# Reshaping an antibody interface against a plant 14-3-3 protein

The target was a 14-3-3 domain-containing protein from Lithocarpus litseifolius, and the sequence used may represent just one domain of it. The site was a largely helical surface where aromatic and aliphatic side chains lay among charged ones.

Target sequence: MAVAASAREENVYMGKLAEQAQRYEEMVEFMEKVSAAVKSKELTIEERNLLSVAYKNVIGARRALWRIISSIE

Starting antibody Fv: VH: EVKLVESGGGLVQPGGSLRLSCATSGFTFSSYFMAWVRQPPGKALEWLAFILNFILDDTTDYSASVKGRFTISRDNSQSILYLQMNTLRAEDSATYYCARMRVVTYPLEYWGQGTLVTVSA VL: QVLMTQTPLSLPVSLGDQASISCRSSQSVLSSIASFDPEWYLQKPGQSPKLLIYKVSNRFSGVPDRFSGSGSGTDFTLKISRVEAEDLGVYYCFQSLPNPFTFGGGTKLEIK

The predicted pose of the binder on its target:
């Protein structure tokens, strides 16, 4: 009988799947559920790195496109 | 329940300084982006600054109208957001709001009640 | 800088009327990630602004279904199907993509 993963473990797993699929907004949603369940200093190094990757990709993608749009003028 | 409460507004002379505080509760403060927005009397809303969360090193950015004069900061241990306002001008007279931001679309989900700043000689 | 132009500036209505408020952005949408998806805020007299609509058409928690948002590209609309007294105030559209974030100039919904 398999032991059911905690909600935290499931959200980390789904975050990694979303990263592999390059679905970074979904990755943020999964990893924020992890972050909301605990205080900031209780996040593991892996969880912090996943959050950082998710945020940087969401923000970086928008910033890069903004720069491209602005340069076309 | 999410609560945001601004304080520190008042009457100040041009060239003066004020520090606004936004006390927060009901959420894990360090995990959220935060913003300051102002509204001059009878005028439209103006975004001023944001500060990202601890994962992104509390990175800040400012509108051109306040850059170099205002500093947004946060104390994650006390769950307080700050706005240090230096070199105040008459056009900075406004009600100042703090707001919580959602990272994906950056909407200003929850707002405080505001604190009035009046810059007058 | 993205400019958000709202019309009308003032919208007098009778209670129970339908109301329609327009917001036009100075830049068009290229993709969903880079889109200028406006939010809509209501500021009731003497109160702070409150979020109504995000990502064009999604109602925030607790917002009545008489509020609806629509639009694409540079043209966006907020509709109120049956105006109630609690809906009176100033409506702002807002874009929250890269700096600077910008609000529209506001539309005052008021009794005729």
């Amino acid at each position: 009988m398999a032991v059911a993963a905690s909600a935290r473990e499931e959200n980390v797993y789904m975050g990694k799947l979303a990263e592999q699929a390059q679905r970074y907004e979904e990755m943020v949603e999964f990893m924020e559920k992890v972050s909301a369940a605990v205080k900031s200093k209780e996040l593991t190094i892996e969880e912090r790195n996943l959050l950082s990757v998710a945020y940087k990709n969401v923000i970086g993608a928008r910033r890069a496109l903004w720069r491209i749009i602005s340069s076309i003028e | 329940e999410v609560k945001l409460v601004e304080s520190g507004g008042g009457l100040v002379q041009p060239g003066g300084s004020l520090r606004l505080s936004c006390a927060t509760s009901g959420f894990t403060f360090s995990s959220y982006f935060m913003a300051w927005v102002r509204q001059p009397p009878g005028k439209a809303l103006e975004w001023l600054a944001f500060i990202l969360n601890f994962i992104l090193d509390d990175t800040t950015d400012y509108s051109a109208s306040v850059k170099g004069r205002f500093t947004i900061s946060r104390d994650n241990s006390q769950s307080i957001l700050y706005l240090q306002m230096n070199t105040l001008r008459a056009e900075d007279s406004a009600t100042y709001y703090c707001a919580r931001m959602r990272v994906v679309t950056y909407p200003l989900e929850y707002w405080g009640q505001g604190t009035l700043v009046t810059v007058s000689a | 800088q993205v400019l958000m132009t709202q019309t009308p500036l003032s919208l007098p209505v009778s209670l129970g009327d339908q109301a329609s408020i327009s917001c036009r952005s100075s830049q068009s949408v290229l993709s969903s990630i880079a889109s200028f998806d406006p939010e809509w805020y209501l500021q009731k007299p003497g109160q702070s602004p409150k979020l109504l609509i995000y990502k064009v058409s999604n109602r925030f928690s607790g917002v009545p279904d008489r509020f609806s948002g629509s639009g694409s590209g540079t043209d966006f609309t907020l509709k109120i199907s049956r105006v109630e007294a609690e809906d009176l105030g100033v409506y702002y559209c807002f874009q929250s993509l890269p700096n600077p974030f910008t609000f529209g100039g506001g539309t005052k919904l008021e009794i005729k």

All structures and binding effects here were computed rather than measured, so they may be mistaken. Each round was compared with the baseline, meaning the best design up to that point. Binder residues carry a VH or VL label and are numbered sequentially along each chain; residues without a chain label belong to the target.

## The VH loops around target Tyr55 and Ala36

Round 1 made the change VH V103L in CDR-H3, where the valine rested against target Tyr55. The variant was predicted to be about as able to bind as the baseline and was not kept. Leucine retained Tyr55 and also reached Val28, so there seemed to be room for a larger side chain but little reward for it.

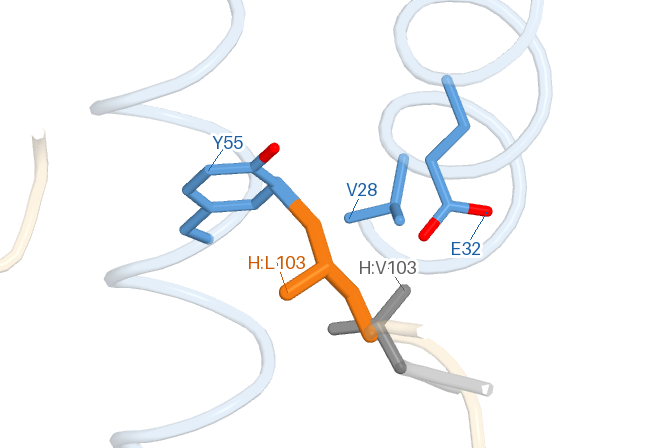
VH V103L near target Val28, Glu32 and Tyr55, with the old side chain in gray, the new one in orange and target residues in blue. Only one of the repeated predictions is pictured each time, with dashes for its possible hydrogen bonds; the text counts only contacts that most of the models share.

Round 2 combined VH T28Y in CDR-H1 with VL P98Q in CDR-L3. The threonine only grazed target Ala36 and Val38, while the proline lay against Trp66. According to the prediction, this variant bound better, and it became the baseline. The tyrosine spread across Ala36, Ala37, Val38 and Lys39, where a helix gave way to a loop, and the glutamine stayed on Trp66. The broad ring plausibly covered more surface, but the pose also shifted, and neither change could be credited alone.

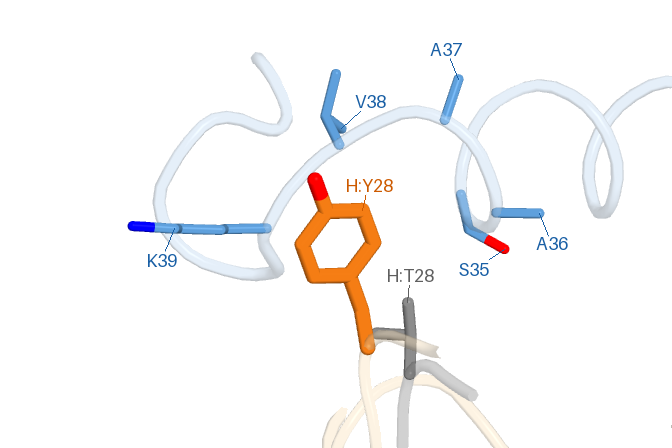
VH T28Y beside target Ser35, Ala36, Ala37, Val38 and Lys39.

Round 3 tried VH I55L in CDR-H2, where isoleucine nestled among target Arg48, Leu51, Ser52 and Tyr55. After the change, the modelled binder held on more loosely, so isoleucine stayed. Leucine touched only Leu51 and Tyr55, and the hydrogen bond from VH Asn53 to Tyr55 disappeared. Since these side chains are isomers, the position of the branch probably mattered.

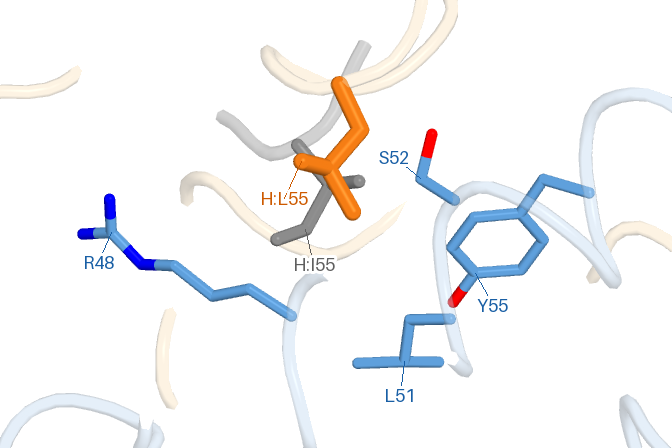
VH I55L among target Arg48, Leu51, Ser52 and Tyr55.

Round 4 moved one residue along with VH L56M, replacing a leucine that contacted target Tyr55. This binder was a far stronger predicted hit and became the baseline. Methionine touched both Tyr55 and Lys56. Elsewhere, VH Phe33 picked up Ile59, VH Val104 reached Val58, and VL Leu97 met Ile69. The flexible, unbranched side chain may have let several loops settle more closely.

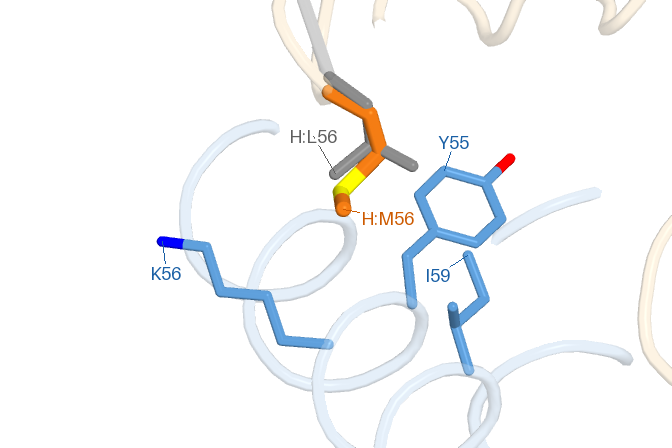
VH L56M with target Tyr55, Lys56 and Ile59.

Round 5 introduced VH S31A in CDR-H1, where serine lightly brushed target Ser35, Ser40 and Tyr55. The change was expected to lower affinity sharply and was dropped. Alanine sat against Ser35, while VH Val104 traded Val58 for Val28. The hydroxyl had bonded to Ser35 in the starting design, which suggested that this spot suited a small polar group.

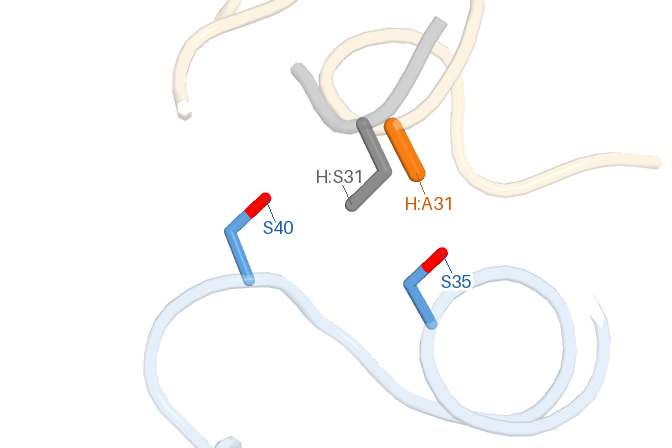
VH S31A near target Ser35 and Ser40.

## CDR-H3 and the surrounding loops

Round 6 tested VH Y106K in CDR-H3, replacing a tyrosine that just skimmed target Ile59. The variant was predicted to be less able to bind, and the baseline stood. Lysine found no lasting contact, VL Leu97 lost Ile69, and VL Gln98 lost a hydrogen bond to Ser70. The ring may have helped position the neighboring VL loop.

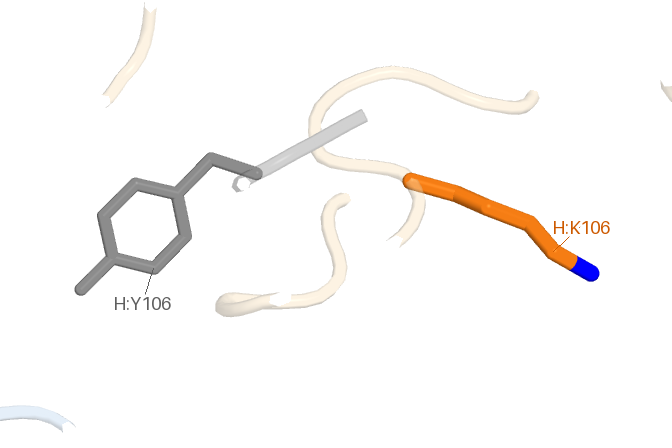
VH Y106K, with the old binder laid onto the new pose and no target residue close enough to draw.

Round 7 made VH V104I, enlarging a valine that lay against target Glu25 and Val58. The prediction had it binding worse, so valine remained. Isoleucine touched Glu25, Val28 and Glu29 but no longer Val58. Moving extra hydrocarbon toward an acidic patch may have been a poor trade.

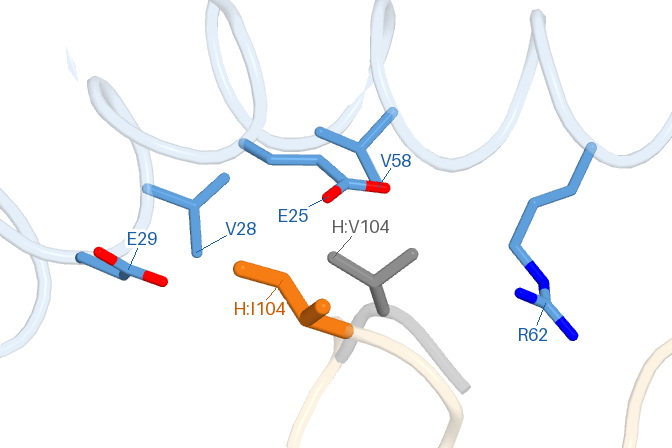
VH V104I with target Glu25, Val28, Glu29, Val58 and Arg62.

Round 8 brought VH S31V to the serine near target Ser35, Ser40 and Tyr55. Afterward the computed grip was much looser, and the change was discarded. Valine contacted Ser35, but VH Tyr28 came away from Ala36, Ala37 and Lys39. As with alanine, losing the hydroxyl was a plausible cost, perhaps compounded here by bulk that displaced the loop.

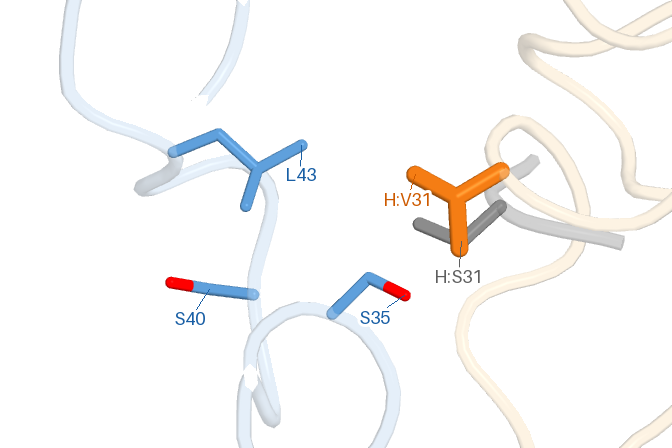
VH S31V near target Ser35, Ser40 and Leu43.

Round 9 paired VH L52F in CDR-H2 with VL A34M in CDR-L1. The leucine had faint contact with target Ile59, and the alanine rested on Leu65. The resulting binder was a weaker predicted hit, so neither change was kept. Phenylalanine pressed against Ile59 and methionine stayed on Leu65, but CDR-L3 lost its contacts with Ile69 and Ser70. Either larger residue could have nudged that loop away.

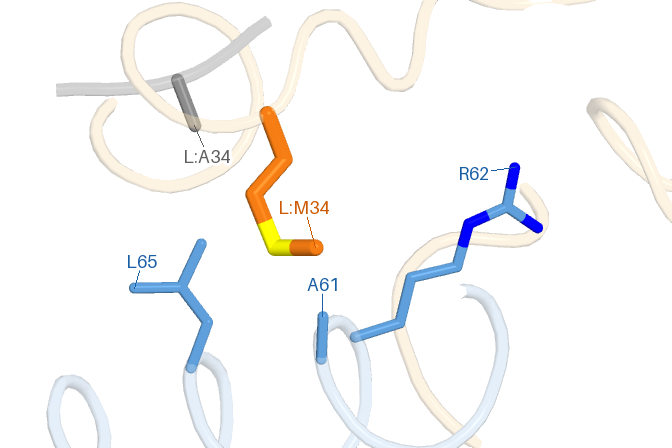
VL A34M near target Ala61, Arg62 and Leu65, with the old binder laid onto the new pose.

Round 10 used VH Y32F to remove the hydroxyl from a CDR-H1 tyrosine that grazed target Ala36. This was expected to reduce affinity, and tyrosine was retained. Phenylalanine sat more firmly on Ala36 and several other contacts formed, although VH Val104 lost Val58. The contacts offered no clear explanation for the decline.

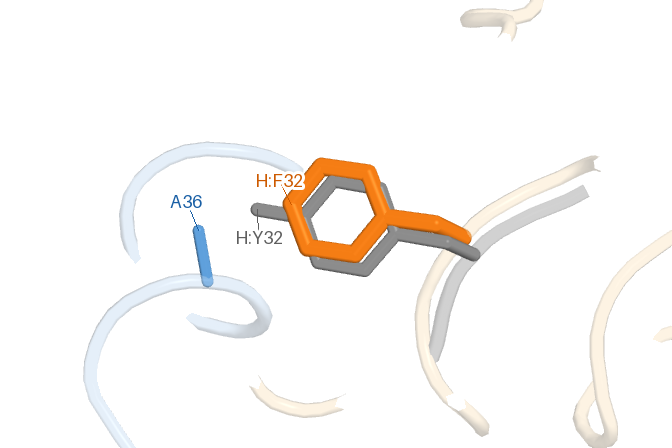
VH Y32F beside target Ala36.

## CDR-L3 along target Arg62 to Ile69

Round 11 tried VL L97V, shortening a leucine that spanned target Arg62, Leu65 and Ile69. The variant was predicted to be far less able to bind and was set aside. Valine lost all three contacts and merely brushed Trp66. It apparently lacked the reach to cover successive turns of the helix.

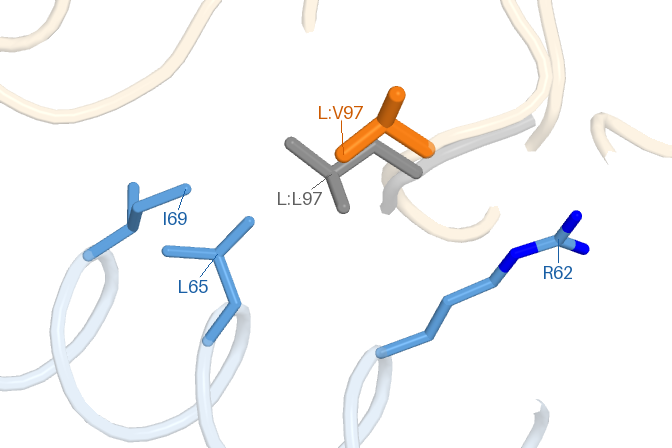
VL L97V with target Arg62, Leu65 and Ile69.

Round 12 put VL L97P at the same position, facing the same three residues. According to the prediction, binding was far worse, and leucine again stayed. Proline made no stable contact, and VH Phe33 and VH Val104 let go of Ile59 and Val58, respectively. Proline also constrains the backbone, but insufficient reach was the simplest inference covering both replacements.

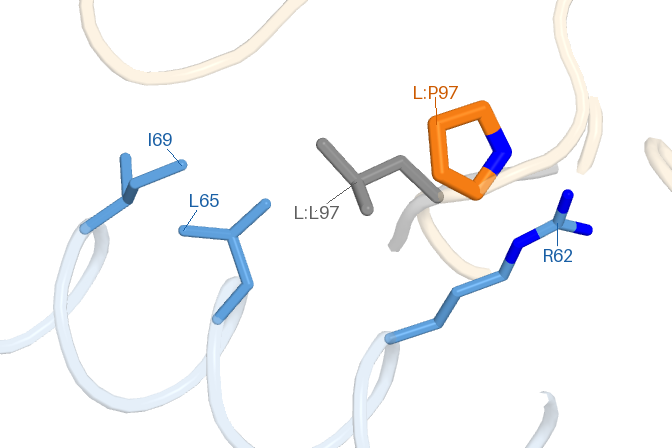
VL L97P with target Arg62, Leu65 and Ile69.

## The helical face from target Arg48 to Arg62

Round 13 introduced VH I55H where isoleucine touched target Arg48, Leu51, Ser52 and Tyr55. After this change, the modelled binder held on far more loosely, and the baseline was kept. Histidine retained three of those partners but missed Ser52, and VH Phe54 lost Leu43. Leucine had also missed Ser52, suggesting that this niche favored isoleucine's particular shape over either its isomer or a flat, polar ring.

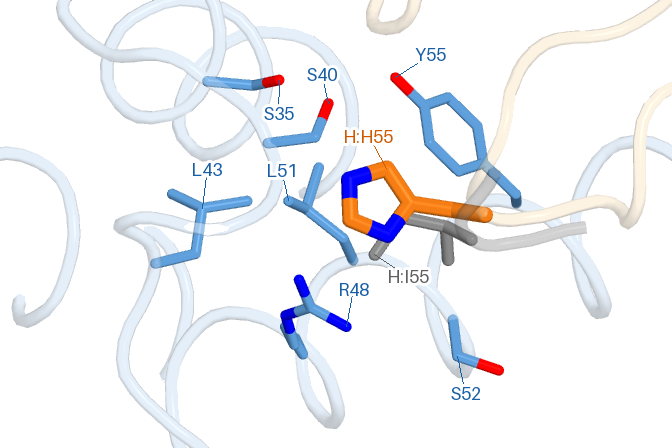
VH I55H with nearby target residues including Arg48, Leu51, Ser52 and Tyr55.

Round 14 introduced VH F33H in CDR-H1, where phenylalanine touched target Tyr55 and Ile59. This binder was a stronger predicted hit and became the baseline. Histidine kept only Tyr55, while VH Leu52, VH Met56 and VH Val103 all closed onto Ile59. The smaller ring may have preserved the aromatic contact while making room for its neighbors.

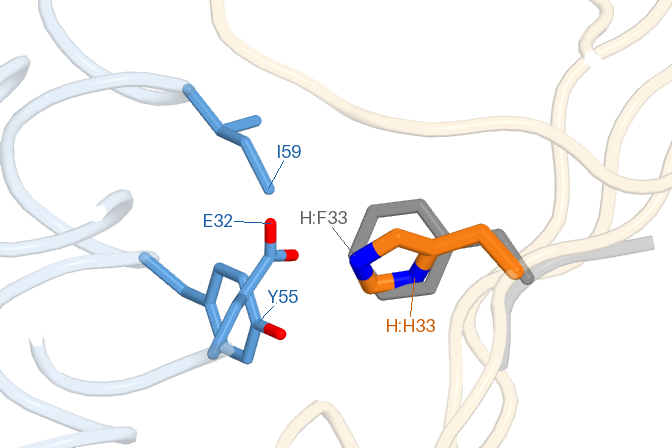
VH F33H near target Glu32, Tyr55 and Ile59.

Round 15 tested VH Y106P, replacing a tyrosine that by then lay against target Arg62. The change was expected to cut affinity greatly and was not adopted. Proline had no persistent contact, and both VH Leu52 and VH Val103 lost Ile59. Together with the lysine result, this suggested that the tyrosine supported the surrounding loops as well as touching the target.

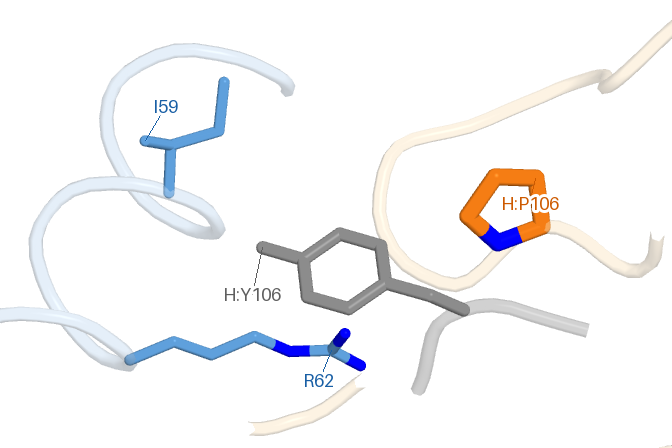
VH Y106P near target Ile59 and Arg62.

Round 16 made VH H33L, exchanging the histidine that rested on target Tyr55. The variant was predicted to be much less able to bind, so histidine remained. Leucine did not engage the target steadily. Both phenylalanine and histidine had reached Tyr55, so a flat ring seemed important here, and reducing bulk was not enough.

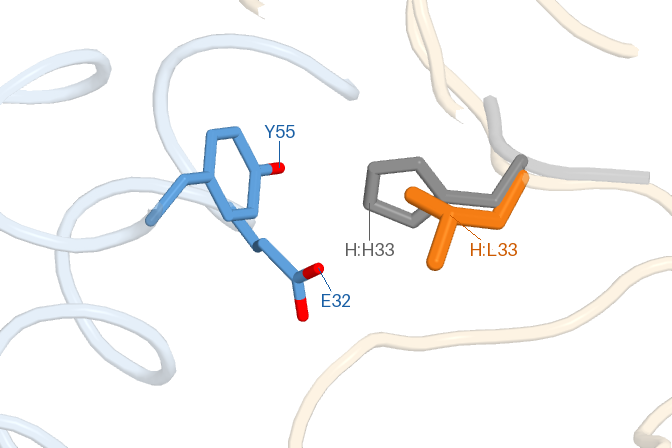
VH H33L near target Glu32 and Tyr55.

## The edges near target Glu73 and Ala36

Round 17 tried VL Q98E, where glutamine lay on target Trp66 and formed a hydrogen bond with Glu73. Predicted binding was about the same, and glutamine was kept. Glutamate preserved the Trp66 contact but placed its negative charge near Glu73. The hydrogen bond therefore seemed to contribute little, and water may have screened the repulsion.

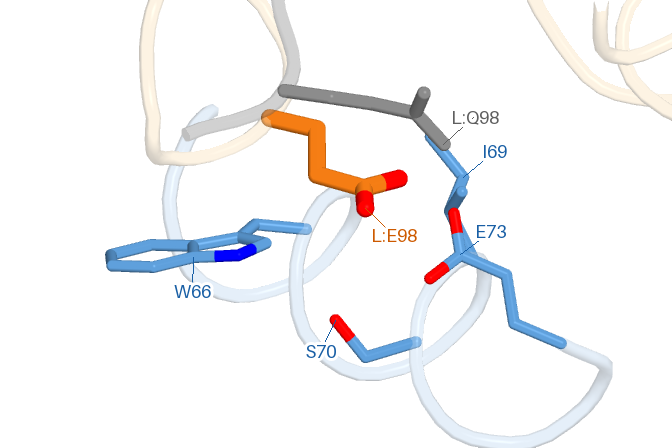
VL Q98E with target Trp66, Ile69, Ser70 and Glu73.

Round 18 made VH Y32T at the tyrosine that skimmed target Ala36. Afterward the modelled binder held on about as tightly, leaving the baseline unchanged. Threonine made no consistent contact, so the ring appeared dispensable. Why phenylalanine had fared worse remained unclear, though it had been tested on an earlier baseline.

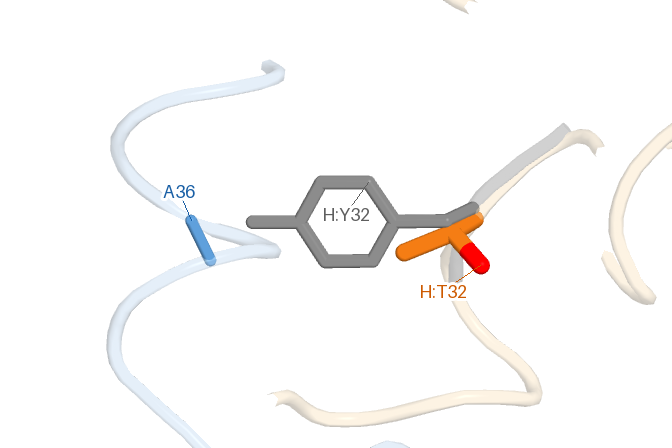
VH Y32T beside target Ala36.

## The interface as a whole

The best design came from round 14 and carried VH T28Y, VH F33H, VH L56M and VL P98Q. It was predicted to bind far better than the starting antibody, with a confidently modelled interface.

Final design: VH: EVKLVESGGGLVQPGGSLRLSCATSGFYFSSYHMAWVRQPPGKALEWLAFILNFIMDDTTDYSASVKGRFTISRDNSQSILYLQMNTLRAEDSATYYCARMRVVTYPLEYWGQGTLVTVSA VL: QVLMTQTPLSLPVSLGDQASISCRSSQSVLSSIASFDPEWYLQKPGQSPKLLIYKVSNRFSGVPDRFSGSGSGTDFTLKISRVEAEDLGVYYCFQSLQNPFTFGGGTKLEIK

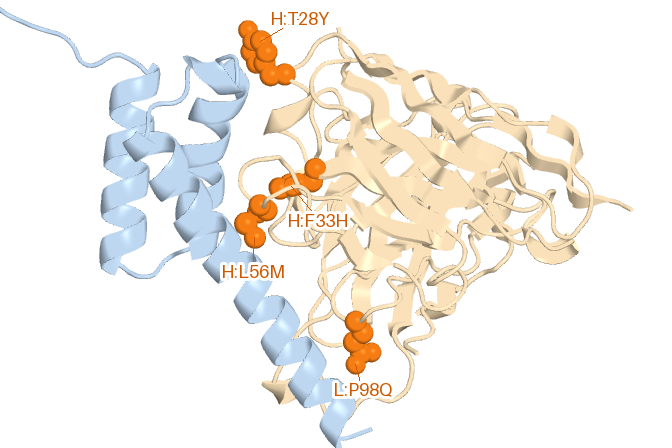
The whole final complex, with the target in pale blue, the binder in pale orange and the side chains that differ from the start as orange spheres.

The predictions favored a closely fitted, mostly nonpolar core around target Tyr55 and Ile59. That meant isoleucine at VH 55, flexible methionine at VH 56 and a compact ring, preferably histidine, at VH 33, with VH Asn53 hydrogen bonding to Tyr55. Farther along the helix, they favored tyrosine at VH 106 beside Arg62 and leucine at VL 97 to reach Leu65 and Ile69.

Around this core, the preferred model kept a small polar serine at VH 31 and valine at VH 104, along with salt bridges from VH Arg102 to Glu32 and from VL Lys55 to Glu25. VH Tyr28 covered Ala36 through Lys39, although its benefit was never separated from that of VL Gln98. VH 103 tolerated leucine, VL 98 tolerated glutamate, and VH 32 tolerated threonine but not phenylalanine.

The predictions argued against making VH 31 nonpolar, reshaping VH 55, enlarging VH 104, shortening VL 97, removing the ring at VH 33 or VH 106, and adding bulk at VH 52 and VL 34 together. An extra contact was not enough by itself, and a side chain was best judged by how its neighbors fitted the target as well.